Scientist: The target is a bacterial plasmid stabilization system family protein, with this sequence: MDFVVAPEARQDLIEIHNYISNDNPDAGARIIDDIFVAFAKLARRPNMGHLRHDLTTRNVRFWPVHSYLIIYDPNVVPIGIARVLSAYRDITKLME

The starting binder is an antibody Fv: VH: QVQLQESGPGLVKPSETLSLTCTVSGFSINEAKWHWVRQAPGKGLEWLGVIIKDERAFYNTPFTSRLTISVDTSKNQFSLKLSSVTAADTAVYYCARSTYTLSFHWGQGTLVTVSS VL: EIVLTQSPDFQSVTPKEKVTITCRASQSINIALHWYQQKPDQSPKLLIKHKPTSLSGIPSRFSGSGSGTDFTLTINSLEAEDAATYYCQQFLIIFTTFGQGTKLEIK

Backbone model:
């Protein structure tokens, strides 16, 4: 049922919140809420996300929330949230 | 005008479950975030947890094994259950409504004493 | 975990003085901080939102400033009714925390 947020993913979330909240604090908080709700859904159904072999050879899954991608390890209990990255960034480079 | 009123037993025995209800009036419980916060006598504010998006709860780390927050939409209420209480759980318990940016509108608070 | 440390813990104050309370976060929280006032036997009351924005029913003598890790609540001309305990609150990501509180008493 639970998830663990890796240090890199925690920093990703802080940067997302700060970026959006500079212009619209309500939107920043709402997007963070939506991402955490998604973490909980993925913890209940770890294989719900998608493999993206076009982006990485790592054994991780991807789940979209707004313009962000949750990148997580479905093969451990509790599941591991590895990164949360903007879909507009070069994900292949960031996963290397 | 949103009003929040805590209710429940003022005295709970050690090792039992502390159970409180917050009755919400003037606002639909489905449209906000709902929190529990406590304050031990003479001490500061301690956030316990929040329930969002119809029943997803998130808890402060020390309480993840003992705390349950739930919603009864039909009664426009949300509740707290804290298991295995000790004297350290004696506090005034507040329910609160928050905006997305977590600015709180507080209930009146209710004192719960944990004693034999 | 984000820890908020307020300073001072306690201050004895005289009416009409300028009073400054600080809140330091253990890591950057950008602008994600609120201030609350709590009088004895009362619930906390929202005093200042993350921006120094006038709130309905809050006297103009109260102001907030700061960003990043260092935040300040200022009372420009203290009144007797301002004797209370003041708390900062961070709301960076879903999990919120409060500072330990700063108690102001009238001298």
């Amino acid at each position: 049922m639970d998830f663990v947020v890796a240090p890199e993913a925690r920093q990703d979330l802080i940067e997302i919140h700060n970026y959006i909240s500079n212009d619209n604090p309500d939107a920043g908080a709402r997007i963070i809420d939506d991402i955490f709700v998604a973490f909980a859904k993925l913890a209940r159904r770890p294989n719900m996300g998608h493999l993206r072999h076009d982006l990485t050879t790592r054994n991780v899954r991807f789940w979209p929330v707004h313009s962000y991608l949750i990148i997580y390890d479905p093969n451990v209990v509790p599941i591991g949230i590895a990164r949360v990255l903007s879909a507009y960034r070069d994900i292949t480079k960031l996963m290397e | 005008q949103v009003q929040l009123q805590e209710s429940g037993p003022g005295l709970v025995k050690p090792s039992e479950t502390l159970s409180l209800t917050c009755t919400v009036s003037g606002f639909s419980i489905n449209e906000a975030k709902w929190h529990w916060v406590r304050q031990a006598p003479g001490k500061g504010l301690e956030w316990l947890g929040v329930i969002i998006k119809d029943e997803r709860a998130f808890y402060n780390t020390p309480f993840t094994s003992r705390l349950t927050i739930s919603v009864d939409t039909s009664k426009n209420q949300f509740s707290l259950k804290l298991s295995s209480v000790t004297a350290a759980d004696t506090a005034v318990y507040y329910c609160a409504r928050s905006t997305y940016t977590l600015s709180f509108h507080w209930g009146q608070g209710t004192l719960v004493t944990v004693s034999s | 975990e984000i820890v908020l440390t307020q300073s001072p813990d306690f201050q004895s104050v005289t009416p009409k003085e300028k009073v400054t309370i600080t809140c330091r976060a253990s890591q950057s929280i950008n602008i994600a901080l609120h201030w609350y006032q709590q009088k004895p036997d009362q619930s906390p009351k929202l005093l200042i939102k993350h921006k120094p924005t006038s709130l309905s029913g809050i006297p103009s003598r109260f102001s907030g400033s700061g960003s990043g890790t260092d935040f300040t609540l200022t009372i420009n001309s203290l009144e007797a009714e301002d004797a209370a305990t003041y708390y900062c609150q961070q709301f960076l990501i879903i999990f919120t925390t409060f500072g330990q509180g700063t108690k102001l008493e009238i001298k």

How does it sit on the target?

Colleague: Every structure and binding effect here comes from evaluating computer-modelled interfaces, not from measurement. Residues are numbered sequentially along each chain, without an antibody numbering scheme.

The Fv covers a largely helical surface. Light-chain residues 92 to 95, in CDR-L3, lie against the target's Leu13, Ile14, His17, Ile32 and Phe36. Heavy-chain Phe58 also meets target Phe36, while heavy-chain Lys33 and Lys53 form salt bridges with target Asp33 and Asp34, respectively. CDR-H3 rests on target Pro25 and Arg30.

Scientist: With that as the template, what does heavy-chain T101Y in CDR-H3 do?

Colleague: It is predicted to weaken binding greatly. Threonine rests against target Pro25, whereas the tyrosine design cannot be placed reliably on the target. The ring may be too bulky here, but there are no dependable new contacts to confirm that.

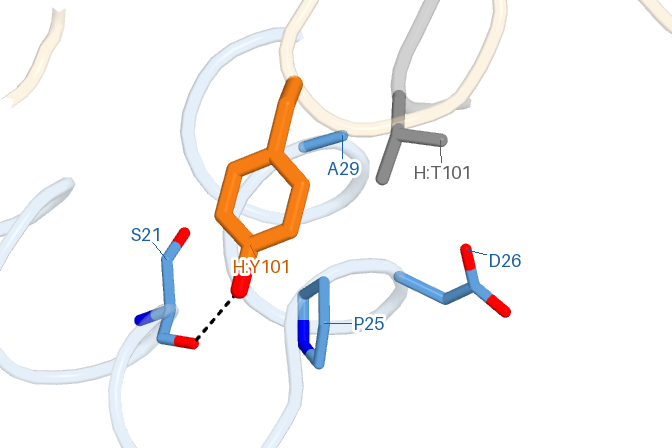
Heavy-chain T101Y, with the old side chain gray, the new one orange, and target Ser21, Pro25, Asp26 and Ala29 blue. Throughout, dashed lines are the polar contacts of just the one model drawn; the text counts only contacts that most of the models share.

Scientist: And light-chain I93L, in CDR-L3?

Colleague: That mutation is predicted to be helpful, and the design becomes the template. Both side chains touch target Leu13 and Ile32, so the contacts alone don't explain the gain. Leucine branches farther from the backbone, which may suit this hydrophobic patch.

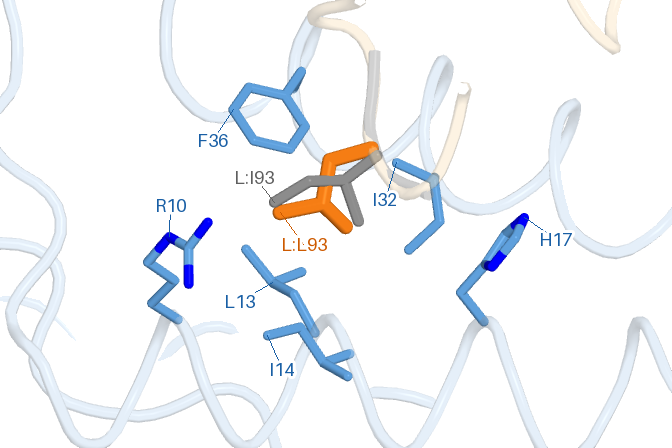
Light-chain I93L with target Leu13, Ile14, His17 and Ile32.

Scientist: What about its neighbour, light-chain I94N?

Colleague: It is predicted to impair binding, so isoleucine stays. Isoleucine lies against target Asp33 and Phe36; asparagine hydrogen-bonds to Asp33 but leaves Phe36. Heavy-chain contacts rearrange, and light-chain Asn30 loses its hydrogen bond to target Asn22. In this template, the new bond apparently doesn't repay the losses.

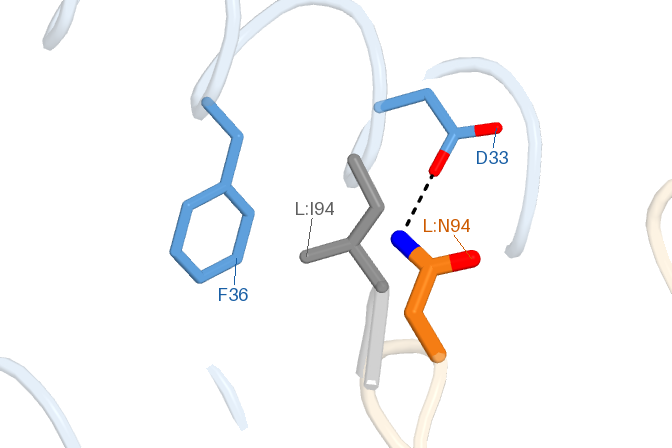
Light-chain I94N beside target Asp33 and Phe36.

Scientist: How does heavy-chain F58L, in CDR-H2, fare?

Colleague: This design is a poorer predicted binder. In the template, phenylalanine spans target Phe3, Phe36 and Val37. Leucine keeps the two aromatic partners but misses Val37, suggesting that it covers too little of this nonpolar surface.

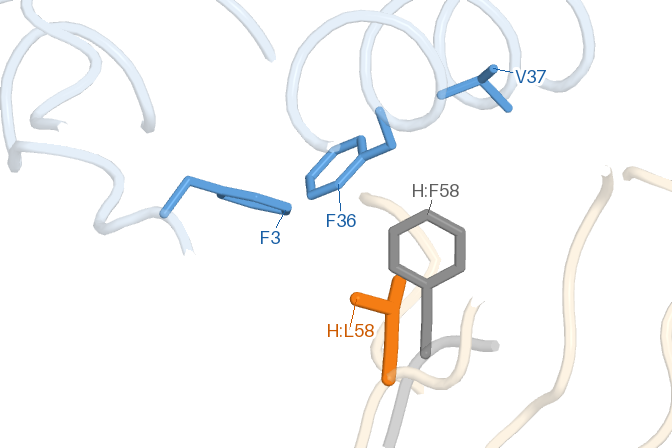
Heavy-chain F58L with target Phe3, Phe36 and Val37.

Scientist: And the same exchange in CDR-L3, light-chain F95L?

Colleague: It is predicted to be harmful. Phenylalanine leans on target Phe36, while leucine makes no consistent contact with the target. The shorter side chain probably cannot reach its partner.

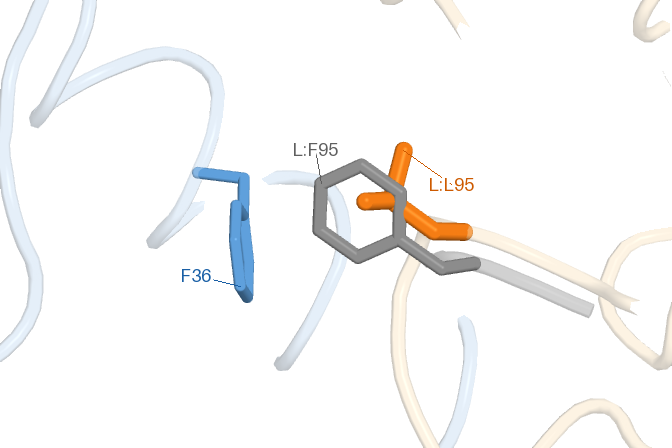
Light-chain F95L and target Phe36.

Scientist: What happens with light-chain I94H?

Colleague: By the model, the design is less likely to bind. Histidine keeps isoleucine's contacts with target Asp33 and Phe36 and adds a hydrogen bond to Asp33. Light-chain Leu93 gains contacts too, but heavy-chain Ile52 loses target Val37, and heavy-chain Phe58 loses target Phe3. These mixed changes offer no clear cause.

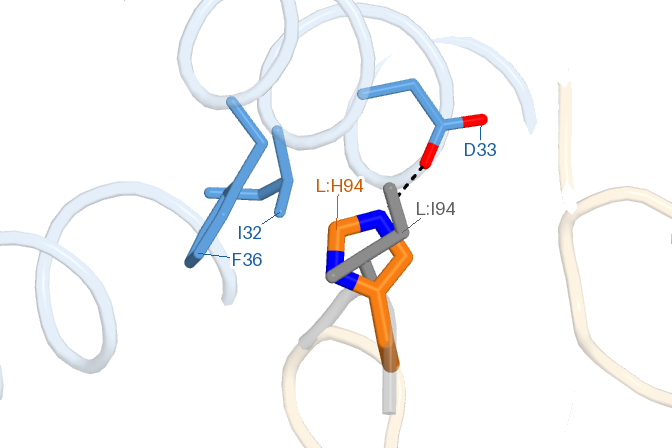
Light-chain I94H with target Ile32, Asp33 and Phe36.

Scientist: What does light-chain F95Y do?

Colleague: It is predicted to be harmless, without a gain, so the template keeps phenylalanine. Tyrosine meets target Phe36 just as phenylalanine does. Together with the leucine result, this suggests that the aromatic ring matters and an added hydroxyl is tolerated.

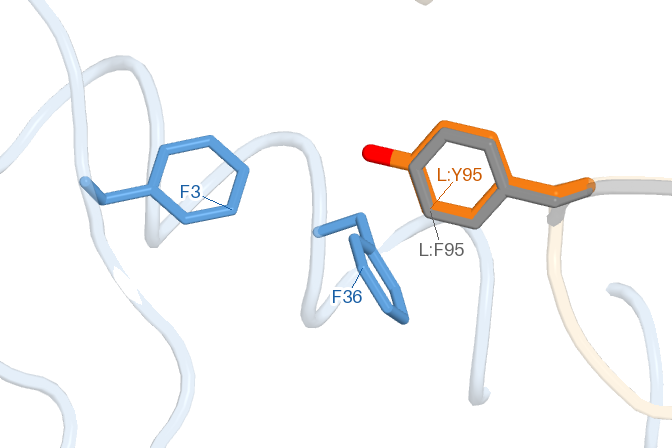
Light-chain F95Y and target Phe36.

Scientist: How about heavy-chain F58M?

Colleague: Binding is predicted to weaken. Methionine retains target Phe36 but gives up Phe3 and Val37. Although hydrophobic, its flexible chain seems a poor substitute for a broad, flat ring.

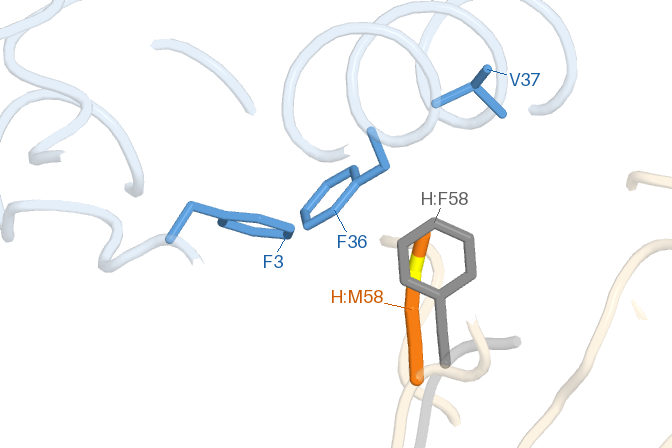
Heavy-chain F58M with target Phe3, Phe36 and Val37.

Scientist: And light-chain L92N, in CDR-L3?

Colleague: Predicted binding is about the same, and the template stands. Leucine touches target Ile14 and makes a backbone hydrogen bond to target His17; asparagine only grazes target Arg10. The pose shifts, CDR-H3 contacts rearrange, and light-chain Leu93 takes over Ile14, which may compensate.

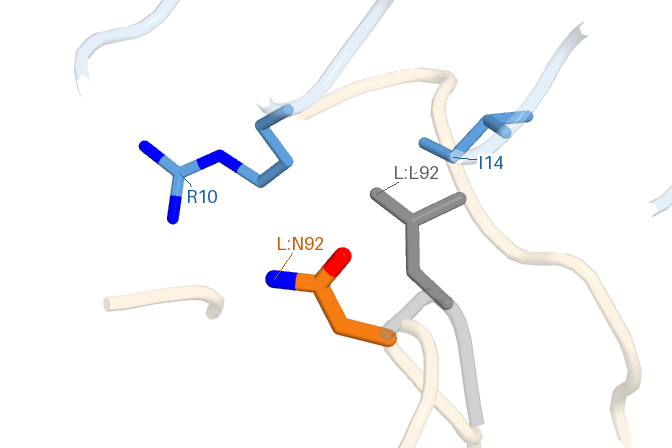
Light-chain L92N with target Arg10 and Ile14, the old binder overlaid on the new pose.

Scientist: In CDR-L1, what comes of light-chain I31L?

Colleague: The mutation is predicted to be neutral and isn't kept. Isoleucine merely brushes target Ser21 and Pro25, and leucine has no lasting contact, so there is probably little to lose.

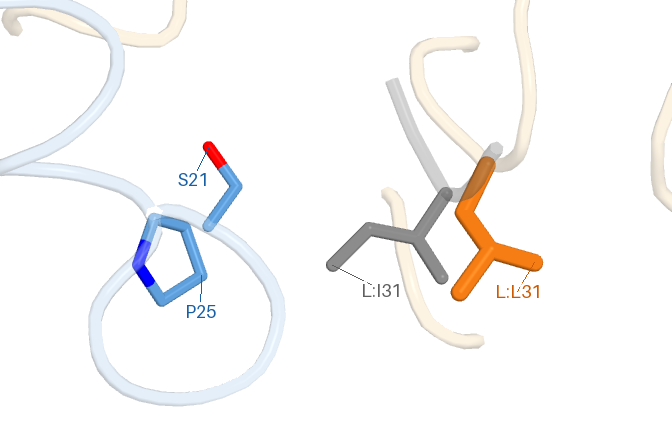
Light-chain I31L with target Ser21 and Pro25.

Scientist: What about heavy-chain F58W?

Colleague: It is predicted to impair binding. Tryptophan keeps target Phe3 and Phe36 and reaches Ala40, but both it and heavy-chain Ile52 lose Val37. A new salt bridge between heavy-chain Arg56 and target Asp2 doesn't rescue the design. Leucine, methionine and tryptophan all miss Val37, so phenylalanine's particular shape appears to count.

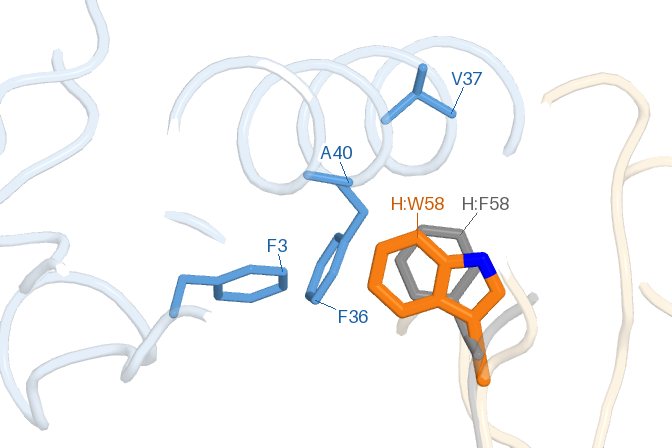
Heavy-chain F58W with target Phe3, Phe36, Val37 and Ala40.

Scientist: How does light-chain I94Q compare with the template?

Colleague: It gives a much poorer predicted binder. Like histidine, glutamine preserves contact with target Asp33 and Phe36 and hydrogen-bonds to Asp33, while heavy-chain Phe58 loses target Phe3. The contacts don't account for so large a drop, but a hydrogen bond to Asp33 is evidently not enough.

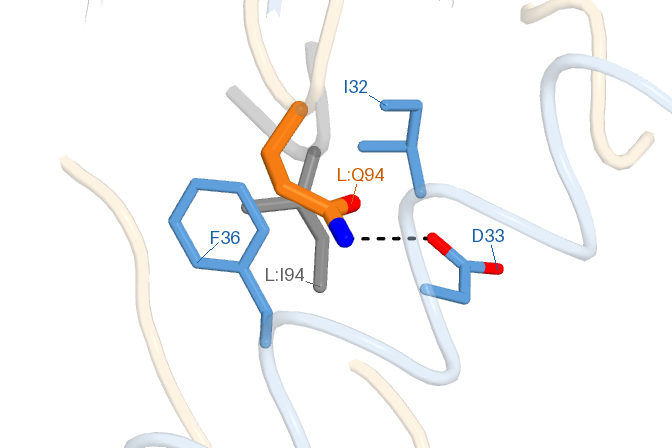
Light-chain I94Q with target Ile32, Asp33 and Phe36.

Scientist: And light-chain I31N?

Colleague: By the model, this design is about as likely to bind as the template, which stays. The faint contacts with target Ser21 and Pro25 disappear, and light-chain Asn30 no longer rests on target Asn18. With both polar and nonpolar replacements tolerated, the position looks peripheral.

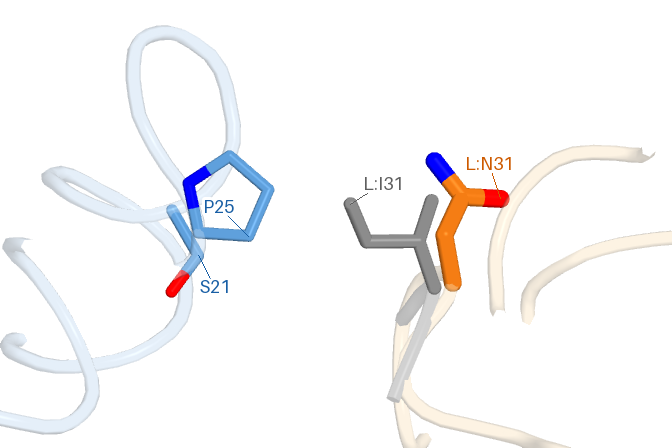
Light-chain I31N with target Ser21 and Pro25.

Scientist: What does light-chain A32H, in the same loop, do?

Colleague: It is predicted to strengthen binding, and joins I93L in the template. Alanine scarcely reaches target His17; histidine sits against it and hydrogen-bonds to target Asn18. Light-chain Leu93 also gains target Ile14 and His17, taking over the backbone hydrogen bond from light-chain Leu92. That rearrangement also accompanies I94H and I94Q, so the new histidine's own contacts are the likelier source of the gain.

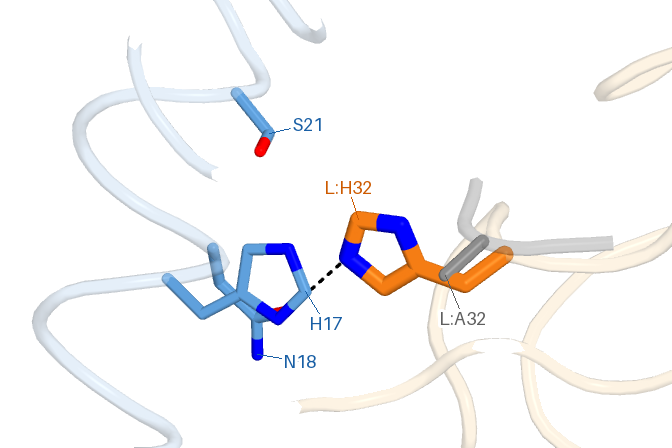
Light-chain A32H with target His17, Asn18 and Ser21.

Scientist: What does light-chain I94N do in this template?

Colleague: Here it is predicted to improve binding, and it is kept. Isoleucine touches target Phe36, whereas asparagine settles against target Ala29 and Ile32, hydrogen-bonding to both Asp33 and the backbone of Ala29. Heavy-chain Ile52 and Phe58 lose target Val37 and Phe3, respectively, so those losses alone can't explain the poorer designs at this position.

Only light-chain A32H distinguishes this design from the earlier I94N design. The histidine may seat CDR-L3 so that the short amide can make both hydrogen bonds.

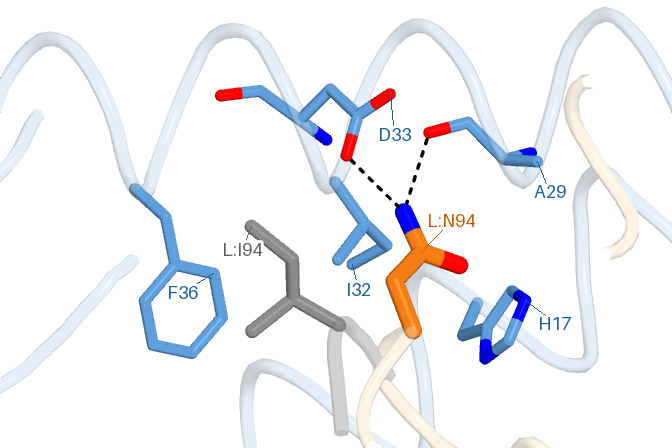
Light-chain I94N with target His17, Ala29, Ile32, Asp33 and Phe36.

Scientist: Which design comes out best overall?

Colleague: The one combining light-chain A32H, I93L and I94N. It is a far better predicted binder than the start, and its interface is modelled with confidence.

Its sequence is: VH: QVQLQESGPGLVKPSETLSLTCTVSGFSINEAKWHWVRQAPGKGLEWLGVIIKDERAFYNTPFTSRLTISVDTSKNQFSLKLSSVTAADTAVYYCARSTYTLSFHWGQGTLVTVSS VL: EIVLTQSPDFQSVTPKEKVTITCRASQSINIHLHWYQQKPDQSPKLLIKHKPTSLSGIPSRFSGSGSGTDFTLTINSLEAEDAATYYCQQFLLNFTTFGQGTKLEIK

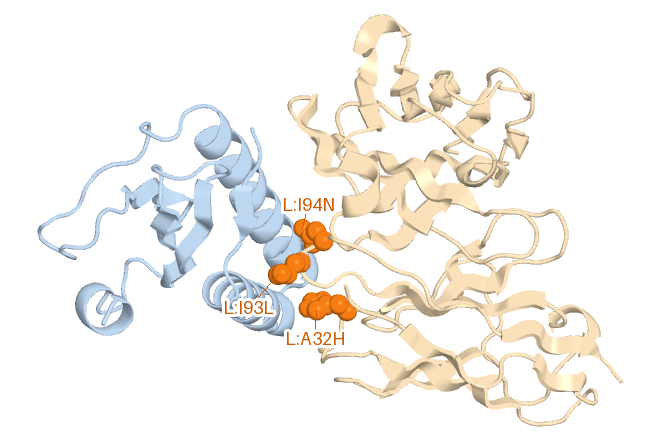
The whole final complex, with the target pale blue, the binder pale orange, and the side chains changed from the start as orange spheres.

Scientist: So what does this target want from a binder?

Colleague: The predictions favor well-fitted hydrophobic side chains: leucine at light-chain 93 against target Leu13 and Ile32, phenylalanine at heavy-chain 58 across target Phe36 and Val37, and phenylalanine or tyrosine at light-chain 95 against target Phe36. Beside these they favor precisely placed polar groups: histidine at light-chain 32 for target His17 and Asn18 and, with that histidine present, asparagine at light-chain 94 for target Ala29 and Asp33.

Light-chain 31 and 92 tolerate the replacements tried. The predictions argue against tyrosine in place of the small threonine at heavy-chain 101, leucine at light-chain 95, and leucine, methionine or tryptophan at heavy-chain 58. Without light-chain His32, they also disfavor asparagine, histidine and glutamine at light-chain 94, even though each adds a hydrogen bond.